# A nanobody against the ferric uptake regulation protein

The target is the ferric uptake regulation protein (Fur) from a bacterium of the PVC group. The site centres on its β-strands and a loop bearing two cysteines, with helices nearby.

Target sequence: MGRLLEESKVRFDEYLRDKNLRRSARRDKVVDAFLRTERHLSIQELYDLVRKKDKDIGYATVARAVGLMTEAGLCREVDFGEGLTRYEHEYGHEHHDHLVCTGCGAFVEIYSPKLERLQAKLVEEHGYVEESHKLNIFGICPKCQKKQK

Starting nanobody: QVQLQESGGGLVQPGGSLRLSCAASGFTSSIKAVGWFRQAPGKEREFVAASIVGIPFSNYADSVKGRFTISTDNAKNTVYLQMNSLNSGDTAVYYCAALLLMGLPLTEPESYDYWGQGTQVTVSS

Predicted complex (target, then binder):
């Protein structure tokens, strides 16, 4: 956790330099708050969290910081069907879950926060330090199912 | 842009073997899957084999299962097709192709964005 936090901050600083963007103390607070939270957060939730410690922070500042973190690869947008966009950590958490059709080879990325938590629990229960994981689910896509009927 | 170049084709006796190579260059990090197709004179291009980058999955046409093997060398940006137990029905021009968009069927030529020029495989009787 501490090493990943510092690596994420270094990555963000490198991104800002590449884009000729100046450092901002308020933006740094937003980034730090996000990186320390293991929950999937909406912009509103992150704003509420940060303003407890910085009453002058604006919603637009938080939204722009999330946008920059997304561009820098620290987080990604996710939709859990709530009608509210949430953001998850991406740096050090590569996308590696897929559905693959064994009939035609079509494949898509999938994501489930419940599944990710179960995987992490299993790793811990066996005393491993996780470096990476991949989940591939092989089955028959709807198009291939229709051809079989 | 992605460029693909096949090699390794030629004339072979029935029952023989060949290994085709497909060297990829250009913006190769965008490639999500690679496929092999073939086209005999007077016929439409048909699916032979495909693999997905980063997923241990290969798909084969029924006519080549057990005889052909697709493999990759990511360090060289090269895809191979090992063809064993060749017969006259395998005579064709072989093309490799690169797919950039997920969700499309790997068995359909229309799913693929870039194509090589092809290499001729001839199985003499």
């Amino acid at each position: 956790m501490g090493r990943l936090l510092e690596e994420s901050k270094v990555r963000f600083d490198e991104y800002l330099r590449d884009k000729n963007l100046r450092r901002s103390a308020r933006r740094d607070k937003v980034v730090d708050a996000f990186l320390r939270t293991e929950r999937h957060l909406s912009i509103q939730e992150l704003y509420d969290l940060v303003r407890k410690k910085d009453k002058d922070i604006g919603y637009a500042t938080v939204a722009r910081a999330v946008g920059l973190m997304t561009e820098a690869g620290l987080c990604r947008e996710v939709d859990f069907g709530e009608g509210l966009t949430r953001y998850e950590h991406e740096y050090g958490h590569e996308h590696h879950d897929h559905l693959v059709c064994t009939g035609c080879g079509a494949f898509v990325e999938i994501y489930s926060p419940k599944l990710e938590r179960l995987q992490a629990k299993l790793v811990e229960e066996h005393g491993y330090v996780e470096e990476s994981h991949k989940l591939n689910i092989f089955g028959i896509c709807p198009k291939c199912q229709k051809k079989q009927k | 842009q992605v460029q693909l170049q096949e090699s390794g084709g030629g004339l072979v006796q029935p029952g023989g073997s060949l290994r085709l190579s497909c060297a990829a260059s250009g913006f190769t990090s965008s490639i999500k899957a690679v496929g092999w197709f073939r086209q005999a004179p007077g016929k439409e291009r048909e699916f032979v084999a495909a693999s997905i980058v980063g997923i241990p999955f290969s798909n084969y046409a029924d006519s080549v299962k057990g005889r052909f093997t697709i493999s990759t060398d990511n360090a060289k940006n090269t895809v191979y097709l090992q063809m064993n137990s060749l017969n006259s029905g395998d005579t064709a021009v072989y093309y490799c192709a690169a797919l950039l968009l997920m969700g499309l069927p790997l068995t359909e030529p229309e799913s693929y964005d870039y194509w090589g020029q092809g290499t001729q495989v001839t199985v003499s009787s």

Every structure and outcome here comes from computer prediction, with no assay behind it. Residues are numbered sequentially along each chain, without an antibody numbering scheme. Each design changes the running best, initially the starting nanobody, and is compared with it.

## The binding loops along the target's strands

The binder's Ser30, in CDR1, has no consistent contact with the target. Can I order S30G without worrying about losing binding? Yes, binding is predicted to hold steady. Gly30 makes no consistent contact either, so the hydroxyl seems dispensable. The running best stays.

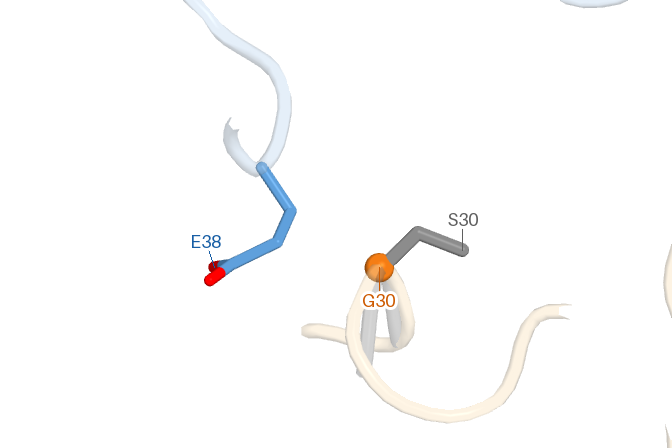
S30G near target Glu38, with the old binder overlaid on the new pose, the old side chain gray, the new one orange and target residues blue. These views use one predicted model apiece and draw its polar contacts as dashes; the text follows the consensus of the predictions, so the two can differ.

In the binder's CDR2, Ile52 rests on target Phe107, and Phe57 covers target Val100, Thr102, Gly105 and Phe138. How would you characterise the impact of I52F/F57M on the bound state? It is predicted to be destabilised, and the pair is dropped. No reliable pose emerges. A ring at 52 may crowd the interface, or a flexible methionine may replace the ring at 57 poorly, but this design cannot separate the two.

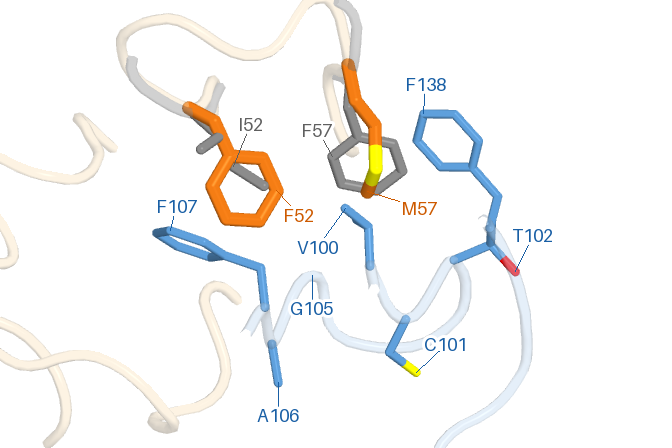
I52F/F57M overlaid on the earlier pose, near target Val100, Thr102, Gly105, Phe107 and Phe138.

The binder's Ala33, in CDR1, only grazes target Phe107. Which binds more strongly, A33P or the running best? The running best, according to the prediction, so alanine stays. The variant cannot be placed with confidence. Proline restricts the backbone and removes its amide hydrogen, which may distort the base of the loop.

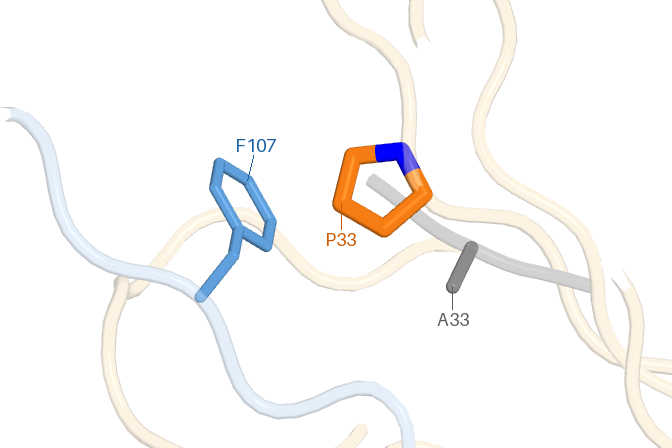
A33P beside target Phe107.

The binder's Phe57 spans the patch formed by target Val100, Thr102, Gly105 and Phe138. What's the verdict on F57V alone? Unfavorable: weaker binding is predicted, and phenylalanine is kept. The model settles on no dependable arrangement. Valine is hydrophobic too, but probably too short to cover the surface that a flat ring reaches.

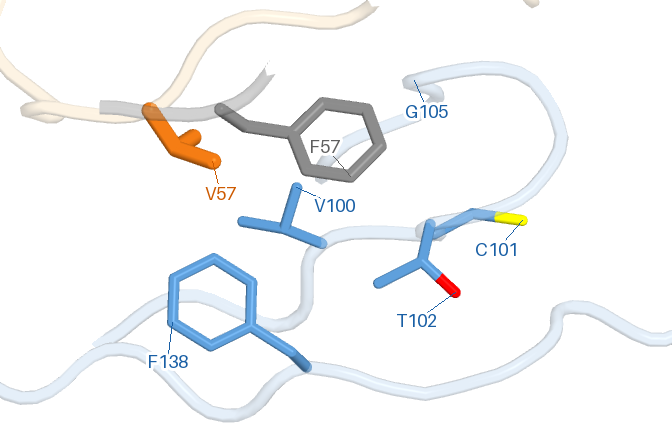
F57V facing target Val100, Thr102, Gly105 and Phe138.

The binder's Met102, in CDR3, lies against target Phe107 and Glu109. Is M102E worth making? Not for binding, as no change is expected, and it is set aside. Glu102 packs against target Phe107, Val108 and Glu109 and hydrogen-bonds to the Glu109 backbone, while binder Leu99 gains contact with Phe107. Repulsion between the two neighbouring glutamates may cancel these gains.

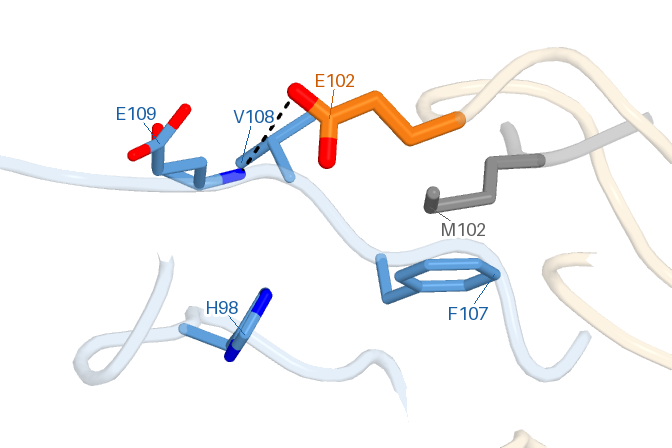
M102E alongside target Phe107, Val108 and Glu109.

## The target's Phe107 and helical region

The binder's Lys32, in CDR1, leans on target Phe107. Can I order K32L without risking binding? Yes, binding is predicted to improve, and this design becomes the running best.

Leu32 keeps the Phe107 contact, and new contacts appear elsewhere. Binder Leu101 packs against target Arg36, while the backbones of binder Met102 and Ser29 hydrogen-bond to target Arg36 and Arg39 respectively. Leucine suits an aromatic neighbour, and removing a positive charge plausibly lets the binder approach these arginines.

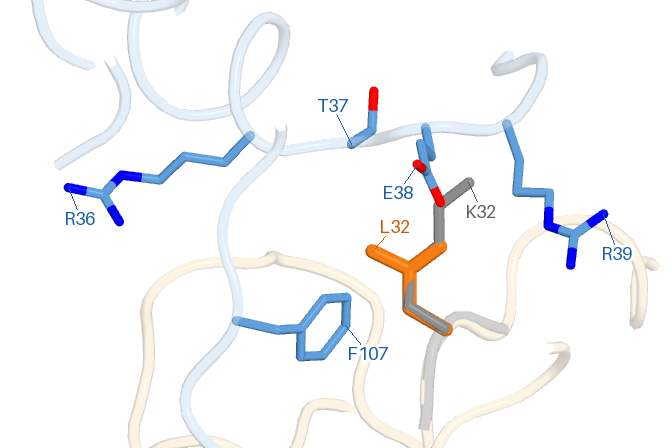
K32L, with the old binder overlaid on the new pose, near target Arg36, Glu38, Arg39 and Phe107.

The binder's Leu101, in CDR3, now sits against Ala33 and Arg36 of a target helix. What does L101Y do to the bound state? It is predicted to destabilise it, so leucine remains. Tyr101 keeps both contacts and also reaches target Lys53, so the contacts do not explain the loss. The larger, stiffer ring may simply fit less comfortably.

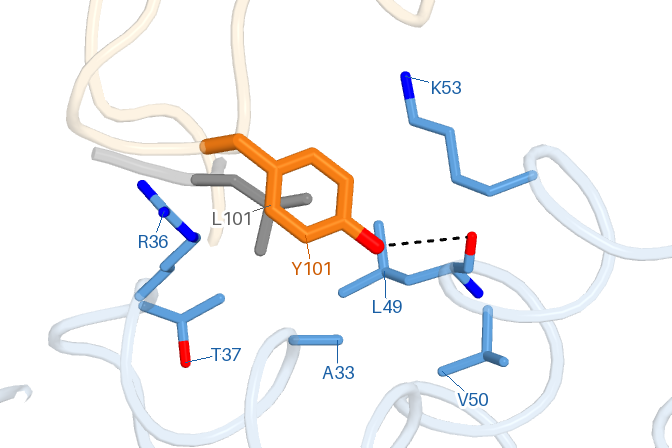
L101Y among target Ala33, Arg36 and Lys53.

In CDR1, the binder's Phe27 touches target Glu45 and Arg86. How does F27Q rank against the running best? They look equivalent in predicted binding, and the change is not adopted. Gln27 loses Arg86 but still packs against Glu45 and adds a hydrogen bond to it. On this charged surface, a polar bond seems a fair exchange for the ring's packing.

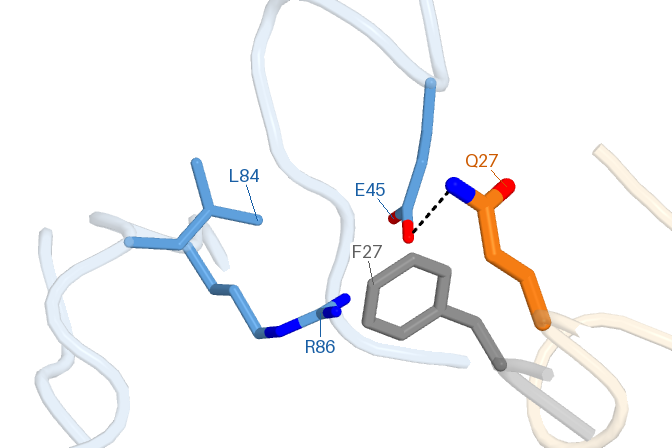
F27Q near target Glu45 and Arg86.

The binder's Met102 now touches target Arg36, Glu38, Phe107, Val108 and Glu109, and its backbone hydrogen-bonds to Arg36. What's the verdict on M102N? Favorable: stronger binding is predicted, making this the running best.

Asn102 retains the backbone bonds and the packing against Arg36 and Phe107. It gives up Val108 and Glu109 but forms a hydrogen bond to Glu38. A short, neutral amide can donate a hydrogen bond to a carboxylate, which probably suits this polar spot better than methionine's broader packing.

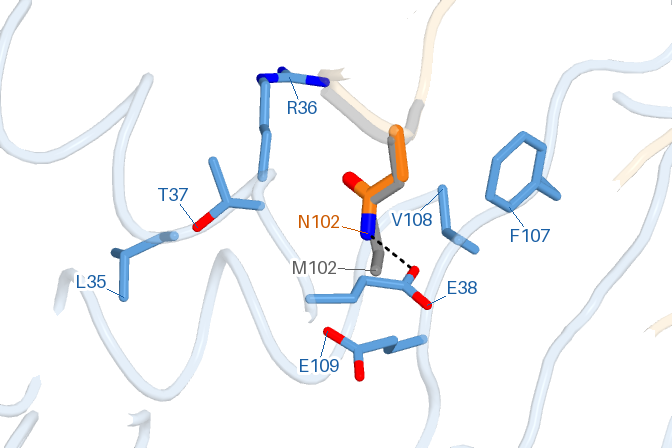
M102N between target Arg36, Glu38 and Phe107.

## The strand faces and edges

The binder's Ile55, in CDR2, nestles among target His98, Val100, Asn136 and Phe138. Is I55V worth making? Probably not, since binding is predicted to fall, and isoleucine stays. Val55 retains only Asn136 and Phe138, although binder Ile52 picks up Val100. Isoleucine's extra carbon appears necessary to reach across this patch.

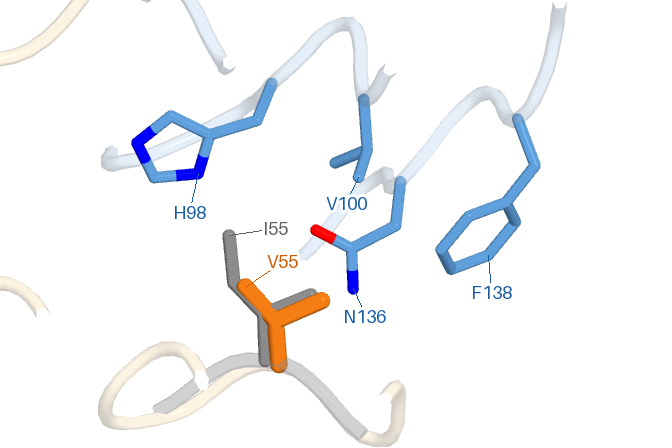
I55V facing target His98, Val100, Asn136 and Phe138.

The binder's Gly103, in CDR3, forms a backbone-to-backbone hydrogen bond with target Phe107. Can I order G103F without losing binding? No, predicted binding drops sharply, and the change is discarded. No trustworthy pose is found. Glycine probably allows a close approach to the strand, or a backbone bend, that a bulky residue prevents.

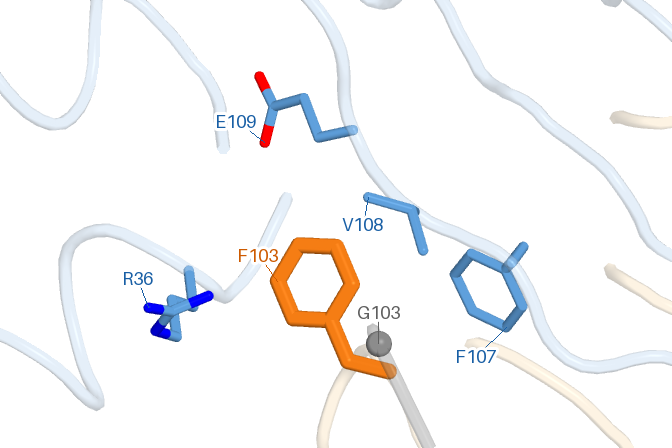
G103F near target Arg36, Phe107, Val108 and Glu109.

Further along CDR3, the binder's Leu106 bonds backbone to backbone with target Cys104 and packs against Gly105 and Phe107. How does L106N affect the bound state? It is predicted to be greatly destabilised, so leucine is retained. The variant's position on the target becomes uncertain. Asparagine could in principle make the same backbone bond, which suggests that the nonpolar side chain matters, either for covering the target or for shaping the loop.

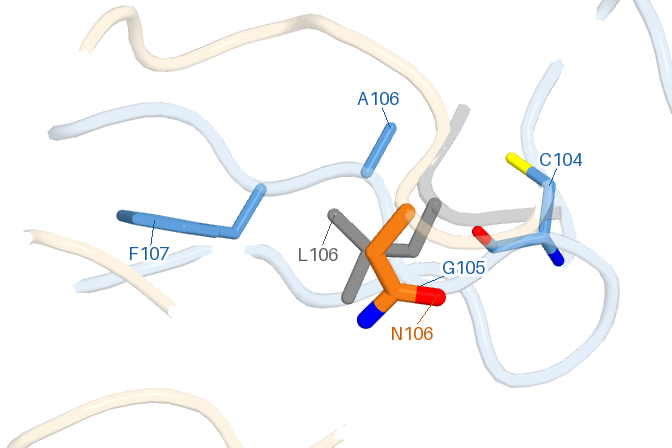
L106N beside target Cys104, Gly105 and Phe107.

The binder's Asn102 hydrogen-bonds to target Glu38, bonds through its backbone to Arg36, and packs against Arg36 and Phe107. Which binds more strongly, N102T or the running best? The prediction favors the running best, and asparagine stays.

Thr102 keeps the backbone bonds and the Phe107 contact and adds a bond to the Arg36 backbone, while binder Phe27 touches target Arg86. However, threonine stops packing against Arg36 and touches Glu38 without hydrogen-bonding to it. Being small and polar seems insufficient here, and the amide's reach may be what counts.

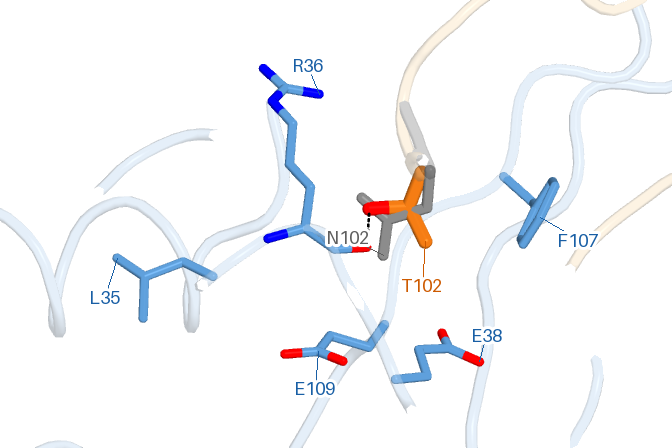
N102T near target Arg36, Glu38 and Phe107.

## The rim and the cysteine loop

The binder's Ser30 now brushes target Arg39 and His40, and the backbone of its Gly54, in CDR2, hydrogen-bonds to target Lys134. What's the verdict on S30G/G54N? Favorable: binding is predicted to strengthen, and both changes enter the running best.

Gly30 just grazes Arg39, and Asn54 keeps the backbone bond to Lys134. Binder Ser29 loses its bond to target Arg39, and binder Leu106 loses contact with target Phe107. These contacts do not account for the gain. S30G alone was neutral earlier, but in a different sequence with different contacts, so neither change can take the credit.

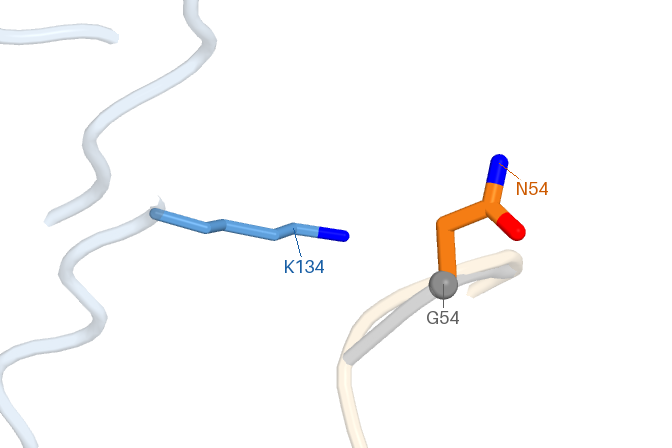
G54N beside target Lys134.

The binder's Pro56, in CDR2, makes only glancing contact with target Asn136 and Phe138. Is P56A worth making? Not for binding, which is expected to stay the same, so proline remains. Ala56 skims Phe138 alone. Binder Ser29 regains its bond to target Arg39, while binder Gln1 loses one to target Asp48. The proline ring seems to contribute little.

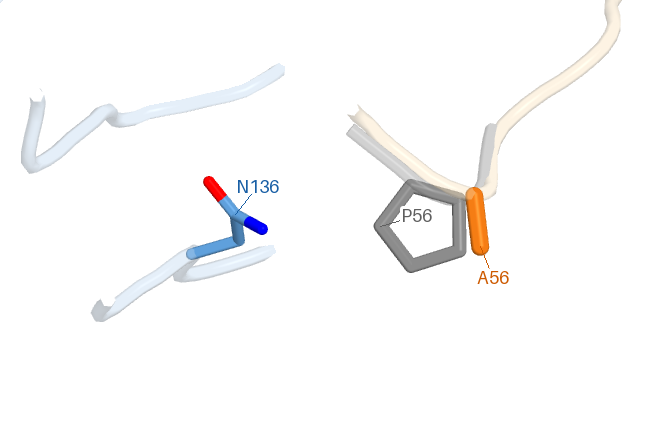
P56A near target Asn136.

The binder's Phe57 still covers target Val100, Thr102, Gly105 and Phe138. Its Asp113, in CDR3, touches target Leu49 and forms a salt bridge with Lys53. Can I order F57Y/D113N without losing binding? Yes, predicted binding holds steady, though the pair is not carried forward.

Tyr57 loses Phe138, keeps the other three contacts and hydrogen-bonds to the Gly105 backbone. Asn113 keeps Leu49 and trades the salt bridge for a bond from its backbone to target Lys52. Binder Pro56 and Leu106 gain packing against target Phe138 and Phe107 respectively, and binder Gln1 loses its bond to target Asp48. Both changes may be tolerated, or their effects may offset each other.

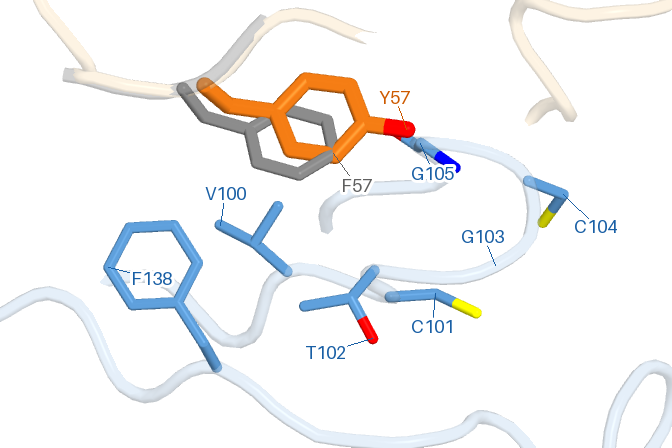
F57Y facing target Val100, Thr102, Gly105 and Phe138.

## The whole interface

The best design overall carries S30G/K32L/G54N/M102N. It is predicted to bind far better than the starting nanobody, and its interface is modelled with confidence.

Final nanobody: QVQLQESGGGLVQPGGSLRLSCAASGFTSGILAVGWFRQAPGKEREFVAASIVNIPFSNYADSVKGRFTISTDNAKNTVYLQMNSLNSGDTAVYYCAALLLNGLPLTEPESYDYWGQGTQVTVSS

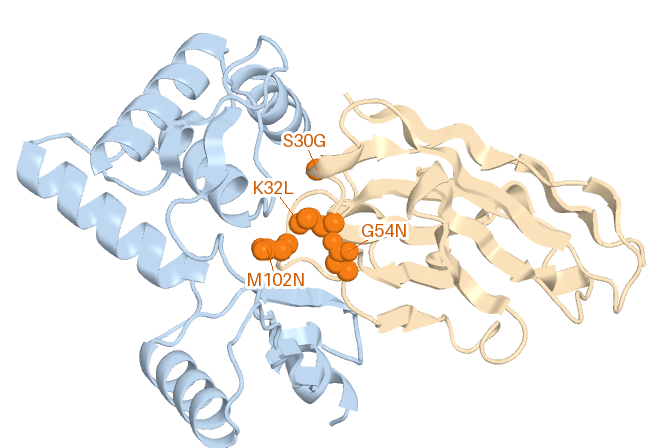
The final complex, with the target pale blue, the binder pale orange and side chains that differ from the start as orange spheres.

## What this target wants from a binder

The predictions favor nonpolar cover for the target's strands. Binder Leu32, Ile52 and Leu99 gather around target Phe107, with leucine preferred to lysine at 32. Binder position 55 wants isoleucine's reach across target His98, Val100, Asn136 and Phe138. Position 57 appears to want an aromatic ring, either phenylalanine or, at least alongside D113N, tyrosine.

In CDR3, they favor glycine at 103 and leucine at 106, whose backbones bond to target Phe107 and Cys104. Leucine at 101 fits against target Ala33 and Arg36, and asparagine at 102 links Arg36 and Glu38. Binder Gly30 and Asn54 are favored as a pair, while positions 27 and 56 look more forgiving.

The changes to avoid in the binder, by these predictions, are above all bulk at 103 and a polar replacement at 106. Also disfavored are valine at 55 or 57, proline at 33, tyrosine at 101, threonine in place of Asn102, and the I52F/F57M pair.